Mutating an antibody against a bacterial FHA domain-containing protein

The target was a bacterial FHA domain-containing protein: MAKIILTKGGTVIQEMTLTKERTTIGRRAHNDLVIDNLAISGEHAVIITIYNDSFLEDLNSTNGTQVNGHPVTKHFLQHNDVIQMARYKLLYQVDTDEEIKDNRPKMFPVPRPDATITVLDGPSAGKEMLLTKVLTTIGRPGIQVAIVTRRPHGYELTHVEGQTYTRVNDTPLSAGARALKDDDVIDIAGTLMRFSWKSA

The starting antibody Fv, with its heavy chain (HC) and light chain (LC) each numbered sequentially, was: VH: EVQLQQSGPELVKPGASVKMSCKASGYKFIFASIHWVKQKPGQGLEWIGFIFPLYDLTKYNEKFKGKATLTSDKSSSTAYMELSSLTSKDSAVYYCARAIHLEPELAYWGQGTTLTVSS VL: DVLMTQTPLSLPVSLGDQASISCRSSQSLVRPGRPTQLEWYLQKPGQSPKLLIYKVSERFSGVPDRFSGSGSGTDFTLKISRVEAEDLGVYYCFQSSYFPLTFGGGTKLEIK

Co-folded model of the target and the binder:
Amino acid sequence: MAKIILTKGGTVIQEMTLTKERTTIGRRAHNDLVIDNLAISGEHAVIITIYNDSFLEDLNSTNGTQVNGHPVTKHFLQHNDVIQMARYKLLYQVDTDEEIKDNRPKMFPVPRPDATITVLDGPSAGKEMLLTKVLTTIGRPGIQVAIVTRRPHGYELTHVEGQTYTRVNDTPLSAGARALKDDDVIDIAGTLMRFSWKSA
Amino acid sequence: EVQLQQSGPELVKPGASVKMSCKASGYKFIFASIHWVKQKPGQGLEWIGFIFPLYDLTKYNEKFKGKATLTSDKSSSTAYMELSSLTSKDSAVYYCARAIHLEPELAYWGQGTTLTVSS
Amino acid sequence: DVLMTQTPLSLPVSLGDQASISCRSSQSLVRPGRPTQLEWYLQKPGQSPKLLIYKVSERFSGVPDRFSGSGSGTDFTLKISRVEAEDLGVYYCFQSSYFPLTFGGGTKLEIK
């Protein structure tokens, strides 16, 4: 079950479990989460929640919405994401199966750092892309496209577009998602790329 | 090859509703938004809204809220648009278009569905 | 809403001419840390629009290199270095930086 914790200046104001498919956030009283401050738009943002997956959308607010310090219009939320609207912060949290399945203390108190894609060949060789988003597109539109999905326990790659499948370590992807390992080499749209993410 | 195949022309009476379809192929349907665009004869293009099928996330141009309803069926890779309370002002060609990435850059277009509303 | 204004409304040309189409937005399309999302489309008679340029200057797959896009902020230009018969039709600019997404009014490229 996912929840959001509203804070201002580090002080918890409200906690809300995301039980609705649509949870509205704004200044006006009809919102599910009301933030009564003029820096907050009347209809500021919405969180769409389906099967414990939550998606944040900014509703063209005057002052905008940030996640982990980056301005967003649309953002697929991950555990411990910090949503910021003016001086207010919303901490997004998801209960994990590990807490449900056994009583061992959690050994992972800190989120892993973002993974990196490094281009290995071609005109862009040496360029790096930090994988900060939940969904990141790689490849070339009209030729071959894949999506890197950030999960709580790692990254996975899914072939999206192209008559031939994207390859990882010279093996074509299947129709499903494939977990990415540190130093995996992705061959997509005529370009080789290295995925780098240190396992904990 | 990415293709968007739209349903055939519709002739309807004022006050009725119509539901048109956009069947997608050649890519993983759930990972790209489907946008809808209106074009009256001899006129420009007007953005209606989108659906992102992974989570049935919709966004509408305010002008079309209450007029258009966007849905999708993941199992058939088909997006739908329903237009309600039809008037002659709704007569147009309606296009579906797929985003190029996870951003709303419209790369692939259907052939259009002609809607005629006449008494 | 971001208003997109195209000039000229009609652009008569001879085959082989250079053509230039202007698009101006009512507000800057610059977003901090994000690419400027400005697209150009060609719609030929009886056809759906076809993507030519995205992100101001990126040619979509299969688009000839005689098409080029440029600009920043509020001012954007599509250039065709040598017009061919297949280039005739209506050109639209489109901003996809801010919702609602908005099209320009169109520029008809036609033979003199």

Every structure here was computed, and every statement about binding is a prediction from a modeled interface rather than a measurement.

Predicted binding after HC F31Y and LC Q37R was better than that of the starting design. In CDR-H1, the tyrosine still lay against the target's hydrophobic strand residues I147 and V160, though it lost phenylalanine's contact with T158. LC position 37 had no lasting contact before or after, and HC Y108 lost a hydrogen bond to the backbone of target G142. These contacts did not explain the gain, but both mutations were carried forward, making this variant the incumbent.

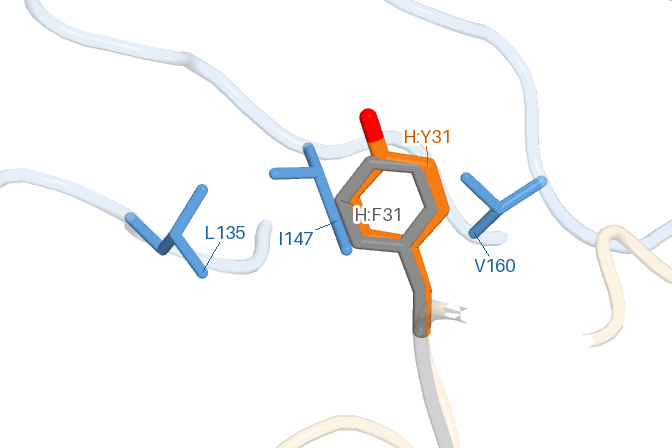
HC F31Y near target L135, I147 and V160, with the old side chain in gray, the new one in orange and target residues in blue. In every panel, a dashed line is a polar contact in that particular model; some don't hold up in repeat predictions, and the text doesn't count them.

When HC H101G and LC Y98H were applied, contact with the target was expected to weaken sharply, and no reliable binding arrangement emerged. HC H101, in CDR-H3, had rested against target V145, V160 and E161 and hydrogen-bonded to E161, whereas LC Y98 had no stable contact. Glycine removes the side chain and loosens the loop, making it the likelier culprit. The incumbent stayed.

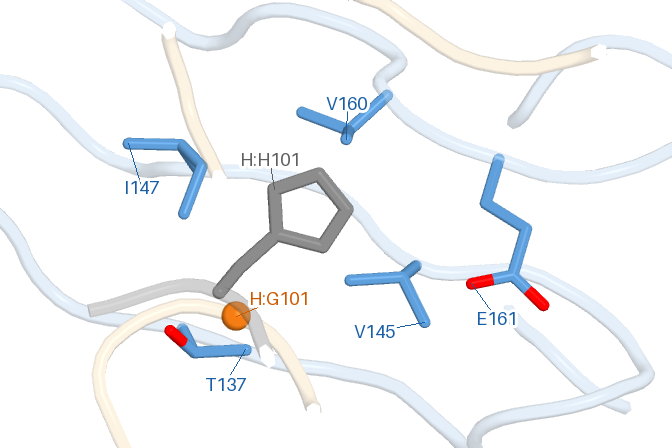
HC H101G with target T137, V145, I147, V160 and E161.

HC A99S with LC R34G had essentially no effect on predicted binding. The serine's hydroxyl turned a glancing contact with target Y51 into a hydrogen bond, while the CDR-L1 glycine gave up a faint touch on target N52. The changes may have canceled, or both may have mattered little. Neither was kept.

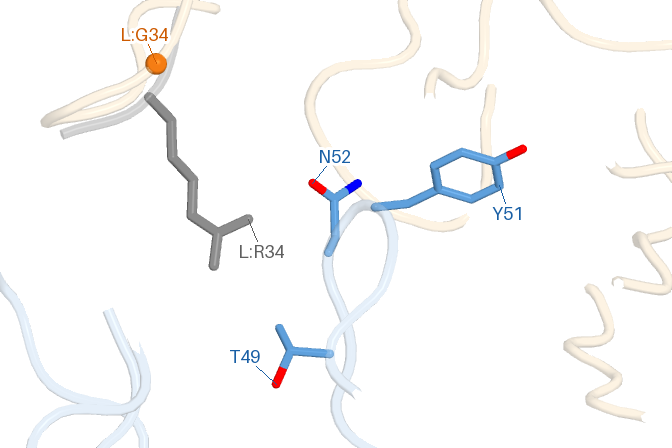
LC R34G with target T49, Y51 and N52.

Modeled binding after HC Y27R, HC F50R, HC L57I and LC Y98F was far worse than the incumbent's, with no trustworthy placement on the target. In CDR-H2, HC F50 had leaned on target Y51, and HC L57 on target F55 and F76. A charged arginine and a differently branched isoleucine may have fitted these aromatic surfaces poorly. HC Y27 had only grazed target V160 and E161, and LC Y98 had no regular partner. The blame could not be divided, and all were discarded.

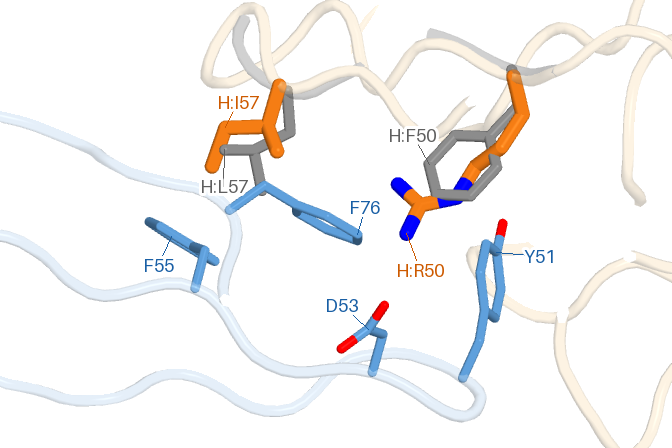
HC L57I and HC F50R, overlaid on the incumbent's pose, with target Y51, D53, F55 and F76.

With HC L57E and HC L102M, the interaction was predicted to weaken greatly, and the antibody could not be placed with confidence. Both leucines had covered hydrophobic strand residues: HC L57 met target F55 and F76, and HC L102 met target L135 and I147. Burying a carboxylate against phenylalanines is costly, so the glutamate was the stronger suspect, although the more flexible methionine may have contributed. Both leucines were retained.

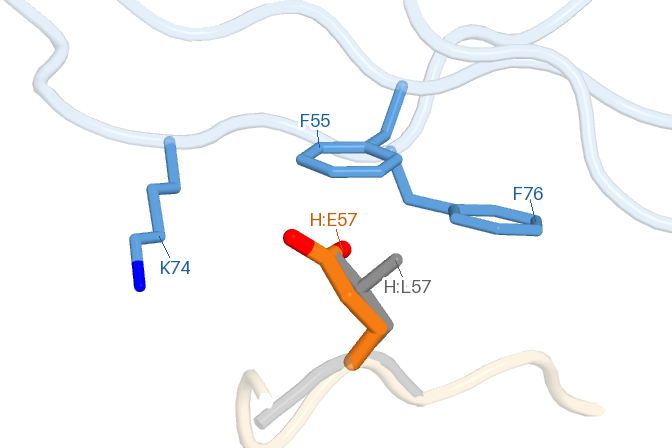
HC L57E, overlaid on the incumbent's pose, with target F55, K74 and F76.

HC S33R with HC Y55D severely weakened predicted binding and left the complex poorly defined. HC S33 had touched and hydrogen-bonded to target Y51, and the ring of HC Y55 had sat against target I48, I50 and F55. A short, charged aspartate would cover that greasy patch badly, while arginine needs much more room than serine. Either could have been responsible, and the incumbent stood.

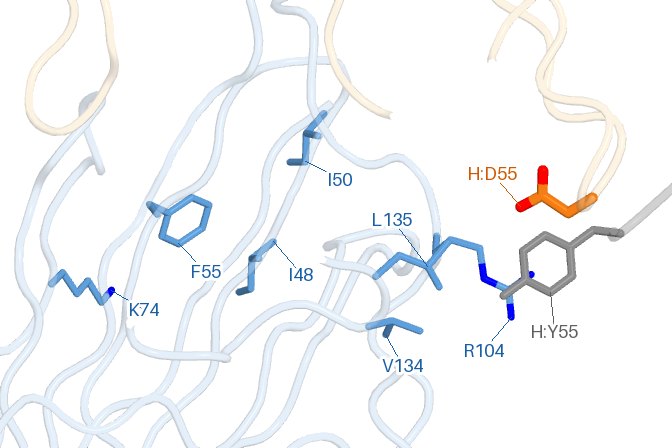
HC Y55D with target I48, I50, F55, K74, R104, V134 and L135.

Computed binding after HC L54P and HC P104A fell far below the incumbent's, without a dependable pose. HC L54 had only brushed target L135, but proline restricts the backbone and could have bent CDR-H2 beside the well-packed HC Y55. The alanine, meanwhile, removed a CDR-H3 proline that had rested on target Y51. Neither mutation was adopted.

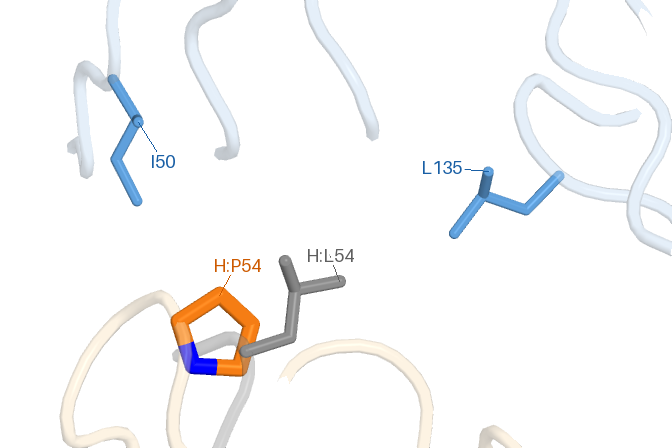
HC L54P with target I50 and L135.

When HC Y27R and LC F99I were introduced, binding was expected to weaken. The antibody adopted a different pose, in which HC R27 lost the tyrosine's light contact with target V160 and E161 and formed no lasting salt bridge. In CDR-L3, LC I99 settled against target Y51, where the phenylalanine had just skimmed target D53. That new contact apparently did not compensate for the rearrangement, so the incumbent remained.

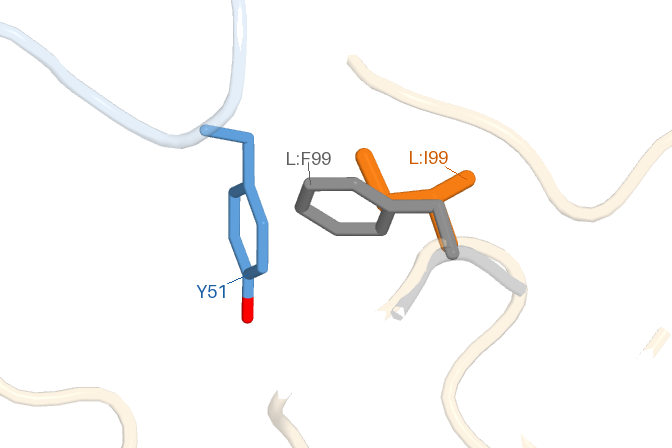
LC F99I near target Y51, with the incumbent overlaid on the variant's pose.

HC P104Y with LC P32S improved predicted binding. HC position 104 lost its contact with target Y51, neither new side chain had a persistent partner, and the pose shifted. Direct contacts offered no explanation, though replacing prolines may have let CDR-H3 or CDR-L1 settle differently. This variant became the incumbent.

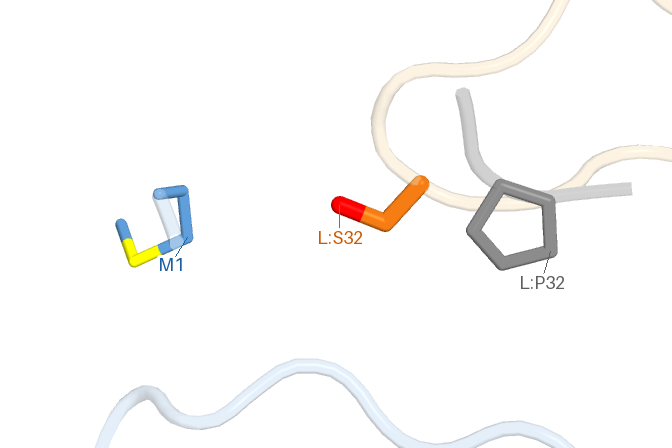
LC P32S with target M1.

Predicted binding after HC H101N and LC S61I was worse than that of the new incumbent. The asparagine kept target V145 and gained a backbone hydrogen bond with target T137, but lost the histidine's contacts with V160 and E161. In CDR-L2, LC I61 touched the target's loop at G142 and I143 but could not make serine's hydrogen bond to the G142 backbone. LC F60 also lost contact with G142, while LC R34 gained a salt bridge to target D53. A small polar residue at HC 101 may have covered the hydrophobic strands poorly, or the lost hydrogen bond may have mattered. Both mutations were dropped.

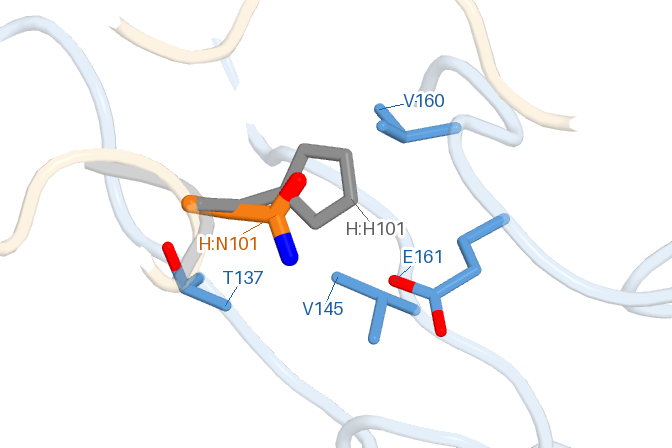
HC H101N with target T137, V145, V160 and E161, the incumbent overlaid on the variant's pose.

With HC Y31F, HC L54P, HC Y104P and LC S32P, contact was expected to weaken drastically, and no credible pose was found. HC Y31 had covered target I147 and V160, HC L54 had grazed target L135, and the other two had no steady partners. Three mutations simply restored starting residues, which had supported a pose before. That pointed toward HC L54P, now present in two variants that lost their pose. The incumbent was unchanged.

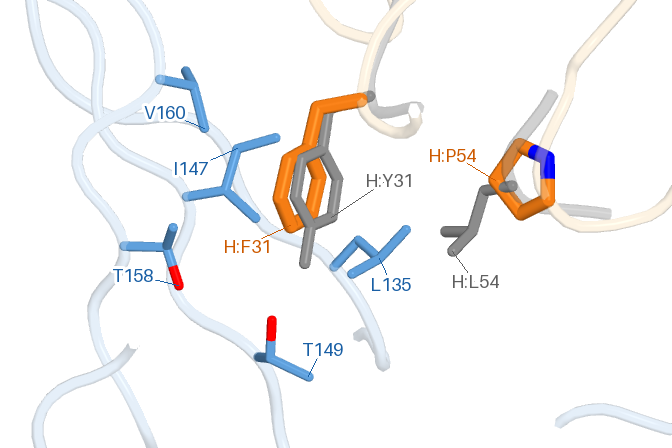
HC Y31F and HC L54P, overlaid on the incumbent's pose, with target L135, I147, T149, T158 and V160.

HC Y31F, HC I34M, HC Y104P and HC E105F together weakened predicted binding. The phenylalanine at HC 31 met the same target I147 and V160 as the tyrosine, and HC positions 34 and 105 stayed out of regular contact. HC P104, S33 and F50 all regained contact with target Y51, so the contacts did not account for the decline. The variant was set aside, although its keeping a pose with HC F31 and P104 added to the suspicion on HC L54P.

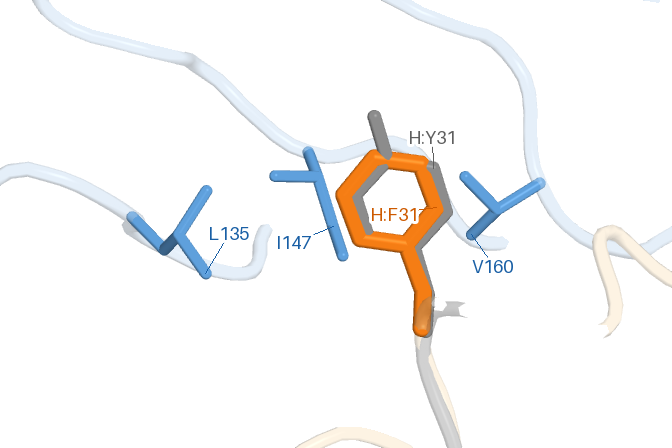
HC Y31F with target L135, I147 and V160, the incumbent overlaid on the variant's pose.

Modeled binding after HC Y31K and HC L54I was much worse than the incumbent's, and the antibody's position became uncertain. Lysine put a flexible, charged chain where an aromatic ring had covered target I147 and V160, a plausible cause. Isoleucine preserved the hydrophobic character near target L135, but its branching close to the backbone might have disturbed CDR-H2. Neither was kept.

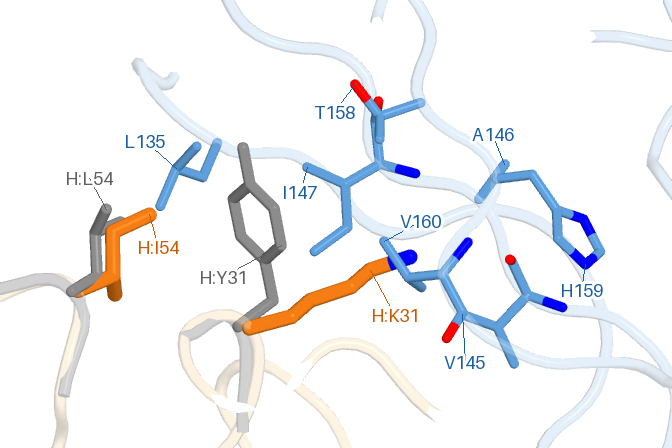
HC Y31K and HC L54I, overlaid on the incumbent's pose, with target L135, V145, A146, I147, T158, H159 and V160.

When HC S33R, HC A99S, HC H101V and LC R37Q were applied, contact with the target was predicted to strengthen. HC R33 formed a salt bridge with target D53, where the serine had no lasting contact in the incumbent. HC V101 traded the histidine's V160 and E161 contacts for target I147 while keeping V145, a sensible match of nonpolar surfaces. HC position 99 and LC position 37 had no steady partners before or after. Elsewhere, HC Y55 gained a backbone hydrogen bond with target K74, HC L57 engaged target F76, and HC E103 hydrogen-bonded to target Y51. No single mutation could be credited, but the arginine's fit here suggested that HC Y55D had driven the earlier decline. All four were kept.

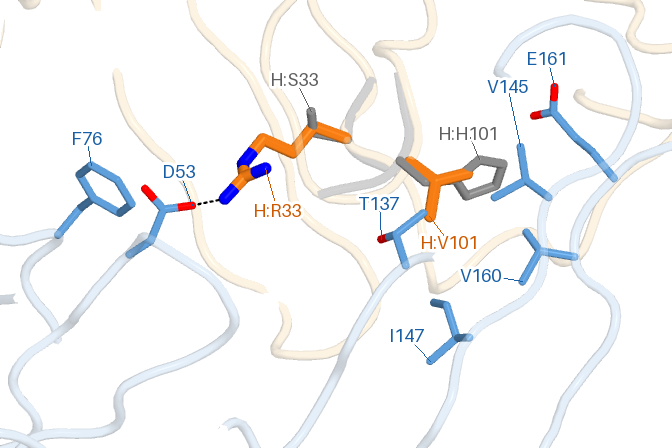
HC H101V and HC S33R with target D53, F76, T137, V145, I147, V160 and E161, the incumbent overlaid on the variant's pose.

That variant was the best overall, with predicted binding far better than the start's and a moderately confident interface. It carried HC F31Y, S33R, A99S, H101V and P104Y plus LC P32S, with LC Q37 restored: VH: EVQLQQSGPELVKPGASVKMSCKASGYKFIYARIHWVKQKPGQGLEWIGFIFPLYDLTKYNEKFKGKATLTSDKSSSTAYMELSSLTSKDSAVYYCARSIVLEYELAYWGQGTTLTVSS VL: DVLMTQTPLSLPVSLGDQASISCRSSQSLVRSGRPTQLEWYLQKPGQSPKLLIYKVSERFSGVPDRFSGSGSGTDFTLKISRVEAEDLGVYYCFQSSYFPLTFGGGTKLEIK

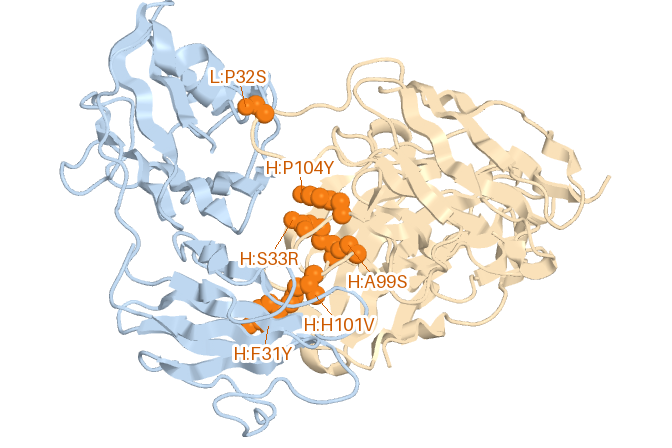
The final complex, with the target in pale blue, the antibody in pale orange and side chains that differ from the start as orange spheres.

Taken together, the predictions favored covering two hydrophobic regions of this target. Over target L135, V145, I147 and V160, they favored an aromatic ring at HC 31 and aliphatic side chains at HC 101 and 102. Over target I50, F55 and F76, they favored tyrosine at HC 55 and leucine at HC 57, joined in the final model by LC F99.

Around these patches, the favored design met the target's acids with arginines and tyrosines: HC R98 and Y108 at E161, and HC R33 and Y104 at D53. HC E103 hydrogen-bonded to target Y51, HC K28 paired backbone to backbone with target V160, and HC I100 with LC F60 and S61 held the target's P141–G142 loop.

The predictions disfavored variants with a charge at HC 31, 55 or 57, arginine at HC 27, glycine or asparagine at HC 101, or proline at HC 54. Because mutations always came in groups, each of these preferences remains an inference.